Client: The target is a DksA/TraR C4-type zinc finger protein from Rhodospirillales. What does its binding site look like?

Consultant: It combines a loop bearing cysteines, hydrophobic side chains and charged residues with neighboring stretches of helix. Every structure and change in binding discussed here is predicted, not measured.

Client: The binder is an antibody Fv, with each chain numbered sequentially.

The target sequence is: MVKQKKFEIHRKKLQCLKQQLLSDSKSTYLTRKPVELDQTTVGRLSRIDALQVQAMQVETERRRKIGLQRIAGALKRLAEETFGDCLICGEKIEVRRLNHDPTVTSCITCARESR

The starting design is: VH: DVQLQESGPSLVKPSQTLSLTCSVTGDSKNFLAWSWIRKFPGNRLEYMGYVNSLGESYYNPSLKSRISITRDTSKNQYYLDLNSVTTEDTATYYCANLAKGYWGQGTLVTVSA VL: DIVLTQSPATLSVTPGNSVSLSCRASQSIDDLLHWYQQKSHESPRLLIKYADERASGIPSRFSGSGSGTDFTLSINSVETEDFGMYFCQQSQGLTRTFGGGTKLEIK

Predicted starting complex, target first:
């Protein structure tokens, strides 16, 4: 209720980031499939480059999936009216942290101590 | 409505372990960390530590070698063990969720020979 | 540890008058300062969370202000039920700390 209205800016940011990540993931799907190397068309050095490009794109999609999981968790916390509460100590997460990254789950104190 | 109730002995002998239970009733799903606080004679409050929703515990460094705070989420109970007590551990002991400001009634524990 | 110094230690007031209680932190704690009331033989009762957010069910005559190191609890038109101990508590550090308290008593 009141807490939900307080975080409407963060909800909109999360929904926007979600849409962006979903769009990017869809556009890179074909380049993430296993590379089919044509030995007659590409040399040995070009094969190494193709494998390196695919490795970067697979890692980028892994990071996108992690981002989507964090966004889903944050939206769940908004729906459950626990958004903005540190999952470690239960205290308020600093608004500046939430403004920068609305998917954070811990206050600065708890994040610093767990390093 | 959430309610907290401390239980345990009211008298403990020096060198023994003080063991207390906090029983929580009501809808506590949004209560993420459970703390123990004690109030000494003279109205001084001391934070003892917490256990969080991940089962991780934090202890006041002044008590670190003597204290254990644990939980049983299936019983919705939270436990304090304080080892090797002395008369200086005589206090009223509270369990609390400090984030929501919910406290138990408190239980007086006297440490005496 | 973050030390919270409350002043005055005792505050005598005639019901109907207004008072202010001070809490000073040894380092900045932003707005992570909370106020409790404790009457004889009762548990602490949360009055103010995060410097200025009145807890549910707390009368509007209670208000909080401040940030950083200097914090104030104000009670407008003190009622006889308001007498007792008042504590501030900080949550900036993992080791929470409490002030020494202010006793509010009838003049």
């Amino acid at each position: 209720m009141v807490k939900q209205k307080k975080f409407e800016i963060h909800r909109k940011k999360l929904q926007c980031l979600k849409q962006q990540l979903l769009s990017d993931s869809k556009s890179t799907y074909l380049t993430r499939k296993p590379v089919e190397l044509d030995q007659t068309t590409v040399g040995r050095l070009s094969r190494i480059d193709a494998l390196q490009v695919q490795a970067m794109q697979v890692e980028t999609e892994r990071r996108r999936k992690i981002g989507l999981q964090r966004i889903a968790g944050a939206l769940k916390r908004l729906a459950e009216e626990t958004f903005g509460d540190c999952l470690i100590c239960g205290e308020k997460i600093e608004v500046r942290r939430l403004n920068h990254d609305p998917t954070v789950t811990s206050c600065i104190t708890c994040a610093r101590e767990s390093r | 409505d959430v309610q907290l109730q401390e239980s345990g002995p009211s008298l403990v002998k020096p060198s023994q372990t003080l063991s207390l239970t906090c029983s929580v009733t009501g809808d506590s799903k949004n209560f993420l960390a459970w703390s123990w606080i004690r109030k000494f004679p003279g109205n001084r409050l001391e934070y003892m530590g917490y256990v969080n929703s991940l089962g991780e515990s934090y202890y006041n460094p002044s008590l670190k070698s003597r204290i254990s705070i644990t939980r049983d989420t299936s019983k919705n109970q939270y436990y304090l063990d304080l080892n090797s007590v002395t008369t200086e551990d005589t206090a009223t002991y509270y369990c609390a969720n400090l984030a929501k400001g919910y406290w138990g009634q408190g239980t007086l524990v006297t440490v005496s020979a | 540890d973050i030390v919270l110094t409350q002043s005055p230690a005792t505050l005598s007031v005639t019901p109907g008058n207004s008072v202010s209680l001070s809490c000073r932190a040894s380092q900045s704690i932003d707005d992570l300062l909370h106020w409790y009331q404790q009457k004889s033989h009762e548990s602490p009762r949360l009055l103010i969370k995060y410097a200025d957010e009145r807890a549910s069910g707390i009368p509007s005559r209670f208000s909080g202000s401040g940030s950083g190191t200097d914090f104030t609890l104000s009670i407008n038109s003190v009622e006889t039920e308001d007498f007792g101990m008042y504590f501030c508590q900080q949550s900036q550090g993992l080791t929470r700390t409490f002030g020494g308290g202010t006793k509010l008593e009838i003049k």

Call the best design so far the parent. Explain what heavy L32E, N52W and A99H with light D31E do to binding.

Consultant: They are predicted to impair it severely. In the parent, heavy Leu32 rests on target Leu87, heavy Asn52 on target Ile88, and heavy Ala99 on target Gly90 and Glu91, while light Asp31 pairs with target Lys92. The variant cannot be placed reliably. Added bulk may crowd the loop, but no single edit can be blamed.

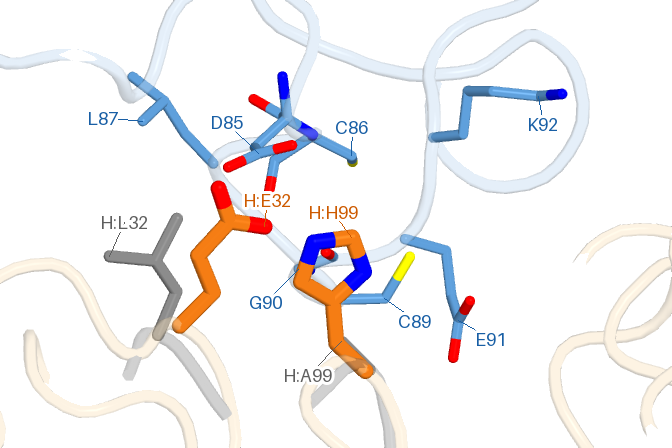
Heavy L32E and A99H on the parent's pose near target Leu87, Gly90 and Glu91, with old side chains gray, new ones orange and target residues blue. Here and below, any dashes link polar atoms that lie close in one sampled model; only those that persist from model to model count as bonds in the text.

Client: Is binding lower or higher after heavy N52V alone?

Consultant: Much lower, by prediction. Heavy Asn52 lies against target Ile88, and with valine no dependable binding arrangement emerges. A hydrophobic partner for isoleucine sounds reasonable, but this position may need asparagine's polar amide or its shape.

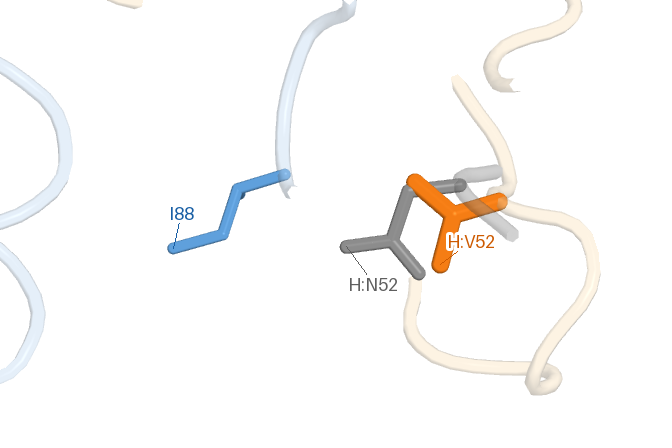
Heavy N52V on the parent's pose, beside target Ile88.

Client: Up, down or flat: how does light S91T affect binding?

Consultant: Flat, as modelled, so the parent stays. Light Ser91 sits against target Glu91, which threonine only grazes. Heavy Leu32 and Ser53 gain contacts with target Ile88, without a net benefit.

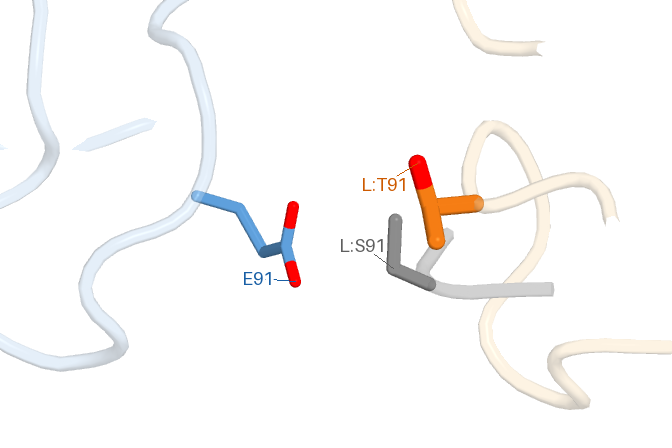
Light S91T beside target Glu91.

Client: Evaluate heavy K100M against the parent.

Consultant: It is expected to underperform by a wide margin. Heavy Lys100, in CDR-H3, has no persistent target contact, yet the methionine variant finds no convincing pose. The contacts do not explain this, though the positive charge may matter near target Asp85.

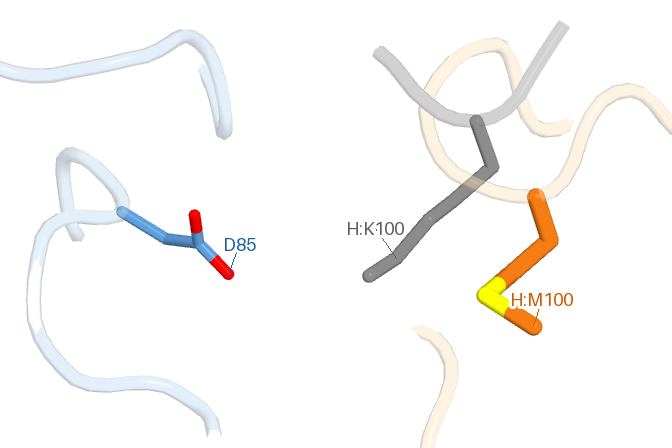
Heavy K100M on the parent's pose, near target Asp85.

Client: Does light R96K improve binding?

Consultant: No, predicted binding is neither better nor worse. Light Arg96 brushes target Cys89 and Glu91, while lysine makes no lasting contact. Gains at target Ile88 may be offset at target Glu113, which loses light Leu94 and has the like-charged heavy Glu56 nearby.

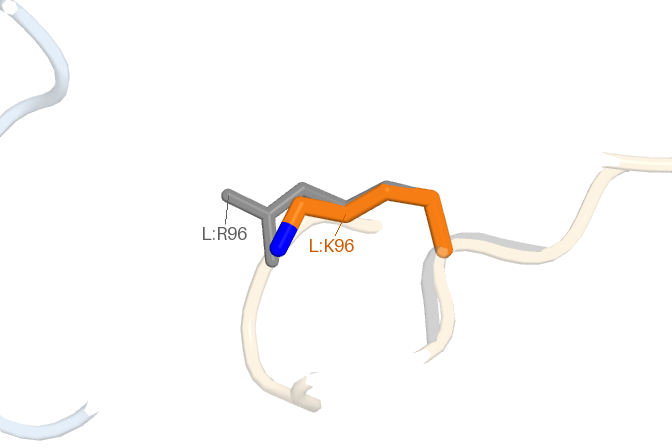
Light R96K, with the parent laid onto the new pose.

Client: What do heavy Y50I and light Q92I, L94I and R96L together do to binding?

Consultant: They greatly impair it in the prediction. The parent's light Gln92 backbone hydrogen-bonds to target Thr109, and light Leu94 covers target Thr109 and Glu113; the other two positions make little or no contact. This more aliphatic variant has no trustworthy pose, so the cause remains unresolved.

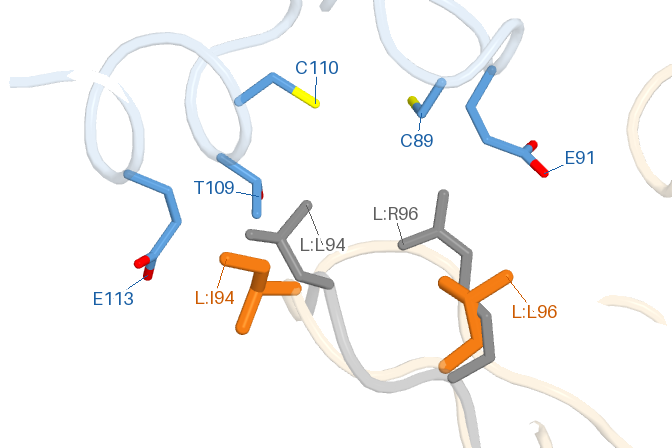
Light L94I and R96L on the parent's pose, near target Cys89, Glu91, Thr109 and Glu113.

Client: Is binding lower or higher with light Q92Y?

Consultant: Higher, as computed, and this design becomes the parent. Tyrosine keeps the backbone hydrogen bond from CDR-L3 to target Thr109. Elsewhere, heavy Ser53 gains packing and a hydrogen bond with target Ile88, so the benefit may come indirectly from how the Fv sits.

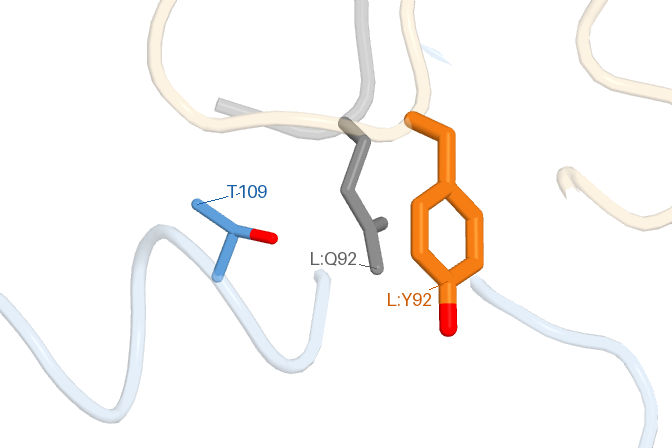
Light Q92Y beside target Thr109.

Client: Up, down or flat for heavy N52M?

Consultant: Predicted binding goes down. Methionine reaches target Cys89 as well as Ile88, but the pose moves. Despite new contacts from heavy Asn30 and Tyr50, heavy Leu32 and Ser53 let go of target Leu87, and heavy Ala33 leaves target Cys89. The longer side chain seems to displace its neighbors.

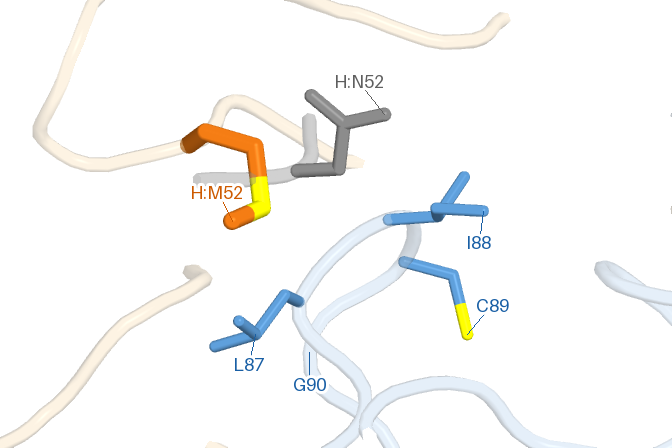
Heavy N52M near target Leu87 through Gly90, with the parent laid onto the new pose.

Client: How does a design with heavy F31S, L32K and E56I plus light R54L compare with the parent?

Consultant: It is expected to underperform. Heavy Lys32 meets target Thr82 and Leu87, where leucine meets Leu87 and Gly90; the other edited positions hardly engage. In the altered pose, light Arg96 gains a salt bridge to target Glu91, but heavy Ser53 loses its hydrogen bonds to target Leu87 and Ile88. That loss may outweigh the gains.

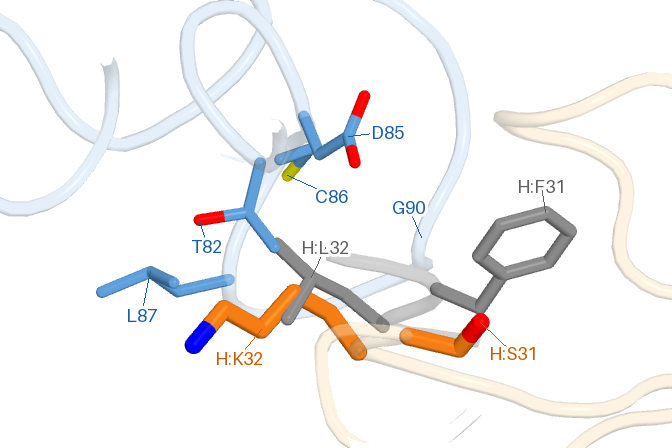
Heavy L32K and F31S near target Thr82, Leu87 and Gly90, with the parent laid onto the new pose.

Client: Is heavy L32R an improvement?

Consultant: Yes, a predicted improvement, and it is carried forward. This CDR-H1 arginine keeps leucine's contacts with target Leu87 and Gly90 and adds Cys89, although light Glu53 loses a salt bridge to target Lys92. Its reach along the loop may matter more than its charge. The lysine tried here comes with other edits, so it offers no clean comparison.

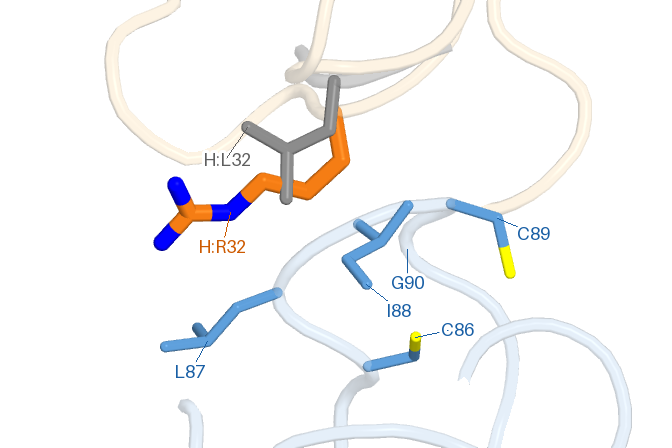
Heavy L32R beside target Leu87, Cys89 and Gly90.

Client: Explain what light L94E does to binding.

Consultant: It impairs modelled binding. Leucine lies across target Thr109 and Glu113, whereas glutamate puts a negative charge beside Glu113, probably causing repulsion. Heavy Tyr58 gains a hydrogen bond to that residue, but light Lys49 and Ser91 lose their hold on target Glu91.

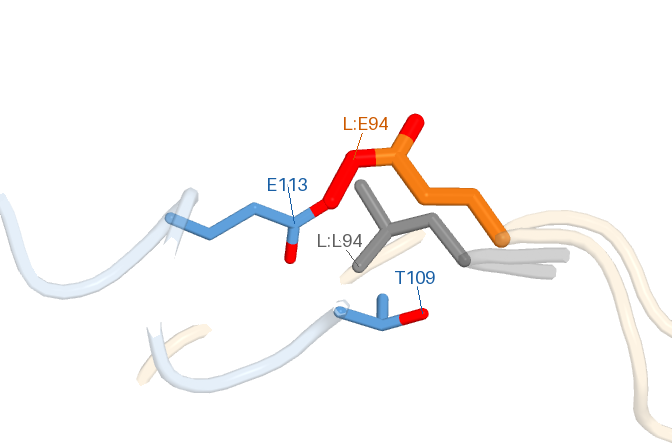
Light L94E beside target Thr109 and Glu113.

Client: Is binding lower or higher after heavy E56G?

Consultant: Neither; the prediction is essentially the same, and the parent stays. Neither residue at this CDR-H2 position makes sustained contact with the target, which suggests the side chain is dispensable.

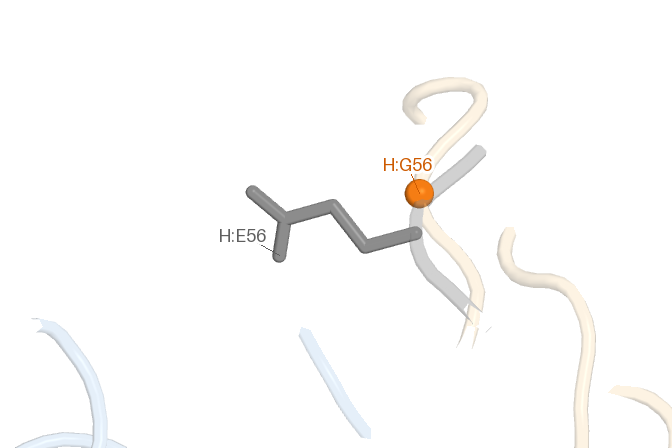
Heavy E56G, with the parent laid onto the new pose.

Client: Up, down or flat for heavy K100Y with light H34Y, K49S and Y50D?

Consultant: Down, as computed. Heavy Lys100 forms a salt bridge with target Asp85 in this parent, and tyrosine replaces it with a hydrogen bond and packing. Light Ser49 loses the salt bridge to target Glu91, light Asp50 loses tyrosine's hydrogen bonds to target Glu91 and Lys92, and light Tyr34 loses a faint contact. The pose also shifts. Removing two positive charges and adding a negative one probably suits this acidic patch poorly, though the edits cannot be separated.

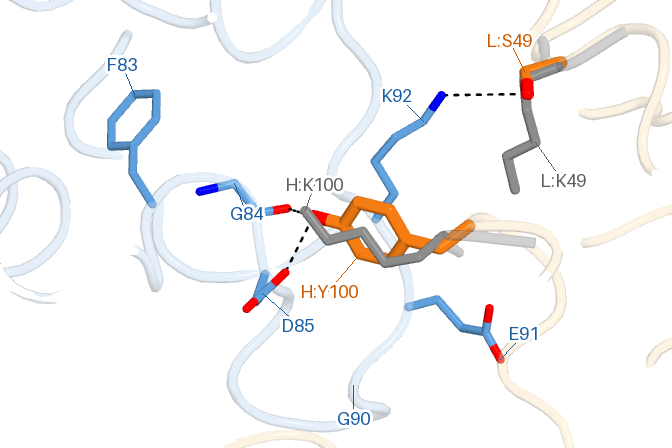
Heavy K100Y and light K49S near target Asp85, Glu91 and Lys92, with the parent laid onto the new pose.

Client: Evaluate heavy L54F, G55D and E56Q with light L32K.

Consultant: This design is expected to outperform the parent and replaces it. Light Lys32 forms a salt bridge with target Glu94, where leucine has no stable partner. Heavy Phe54 rests on target Leu87 instead of Ile88, and heavy Asp55 and Gln56 stay unengaged. Among other changes, heavy Asn52 now hydrogen-bonds to the target Ile88 backbone, and light Glu53 regains target Lys92. The new charge pair and ring are plausible contributors, but neither is isolated.

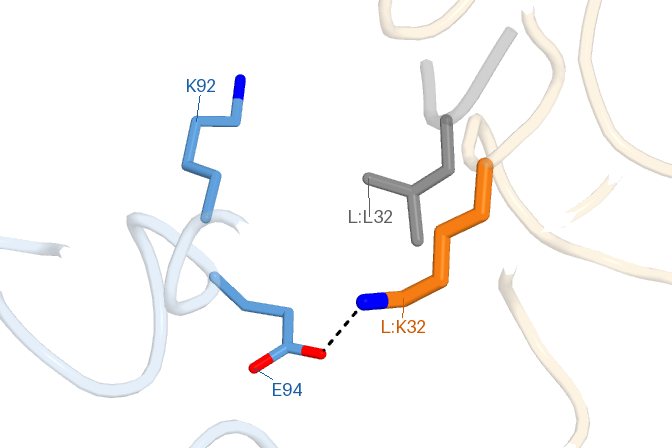
Light L32K near target Lys92 and Glu94.

Client: Does light Y92L improve binding?

Consultant: No, it is predicted to be about equal, so tyrosine stays. Both residues hydrogen-bond to target Thr109 through their backbone, which suggests the aromatic ring is not essential.

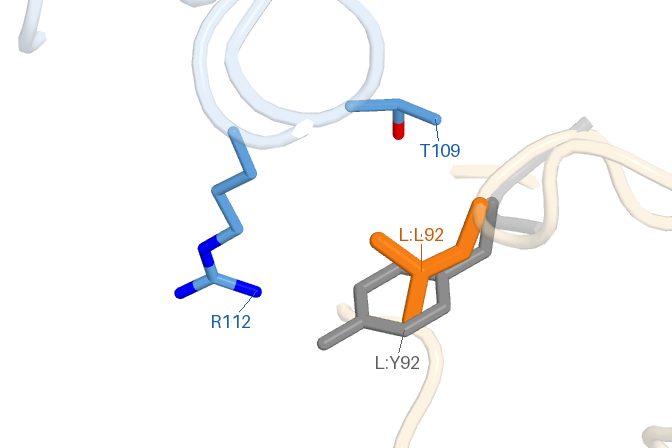
Light Y92L near target Thr109 and Arg112.

Client: What does light G93R do to binding?

Consultant: It enhances predicted binding and joins the parent. Glycine only skims target Thr109, while arginine lies against target Glu113 and forms a salt bridge with it. Light Leu94 adds a backbone hydrogen bond to the same glutamate, though heavy Tyr50 leaves target Cys89. Complementary charge is the likely reason, consistent with the setback from light L94E.

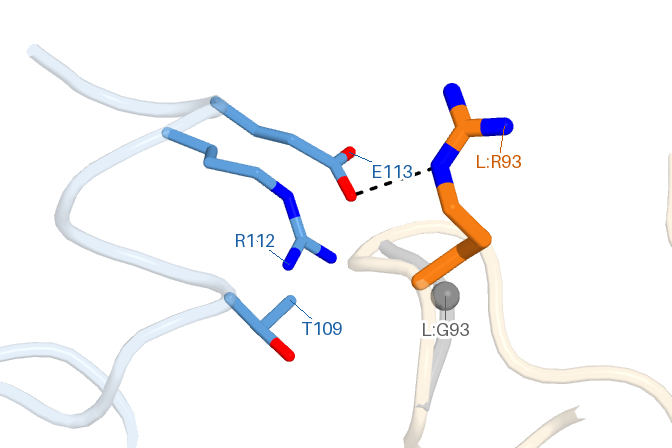
Light G93R near target Thr109, Arg112 and Glu113.

Client: Is binding lower or higher after light S91N?

Consultant: Neither, as modelled, so serine stays. Asparagine turns a glancing contact with target Glu91 into packing and a hydrogen bond, but heavy Arg32 loses target Leu87. The two changes may cancel.

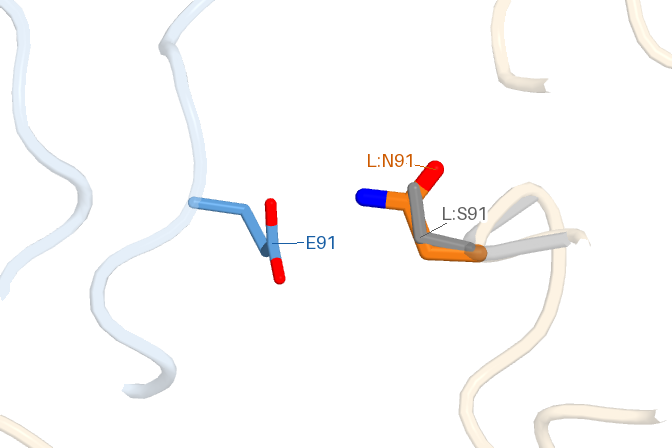
Light S91N beside target Glu91.

Client: Which design is best overall?

Consultant: The one carrying heavy L32R, L54F, G55D and E56Q with light L32K, Q92Y and G93R. It is predicted to bind far better than the start, and its interface is modelled with confidence.

Its sequence is: VH: DVQLQESGPSLVKPSQTLSLTCSVTGDSKNFRAWSWIRKFPGNRLEYMGYVNSFDQSYYNPSLKSRISITRDTSKNQYYLDLNSVTTEDTATYYCANLAKGYWGQGTLVTVSA VL: DIVLTQSPATLSVTPGNSVSLSCRASQSIDDKLHWYQQKSHESPRLLIKYADERASGIPSRFSGSGSGTDFTLSINSVETEDFGMYFCQQSYRLTRTFGGGTKLEIK

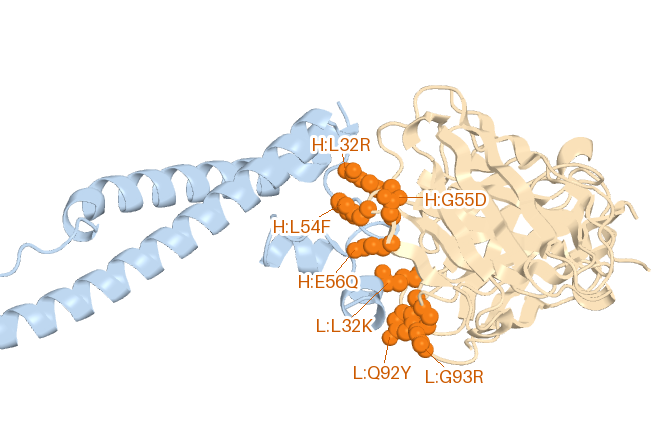
The final complex, with the target pale blue, the binder pale orange and side chains that differ from the start as orange spheres.

Client: What does this target want from a binder?

Consultant: The predictions favor positive side chains facing its acidic residues: heavy Lys100 at target Asp85, light Arg93 at target Glu113 and, less cleanly established, light Lys32 at target Glu94. Light Tyr50 hydrogen-bonds to target Glu91 and Lys92, and light Glu53 pairs with that lysine.

Along the target loop from Leu87 to Gly90, they favor long heavy Arg32 and aromatic Phe54 for packing, small heavy Ala33 and Ala99, and heavy Asn52 bonding to the backbone. At the helix bearing target Thr109, light Leu94 supplies packing, and light position 92 bonds through its backbone, accepting tyrosine or leucine.

They disfavor hydrophobic replacements for heavy Asn52 or Lys100, a negative charge at light position 94, and combinations that strip the partners from target Glu91. New contacts tend not to help when they displace existing ones on the loop.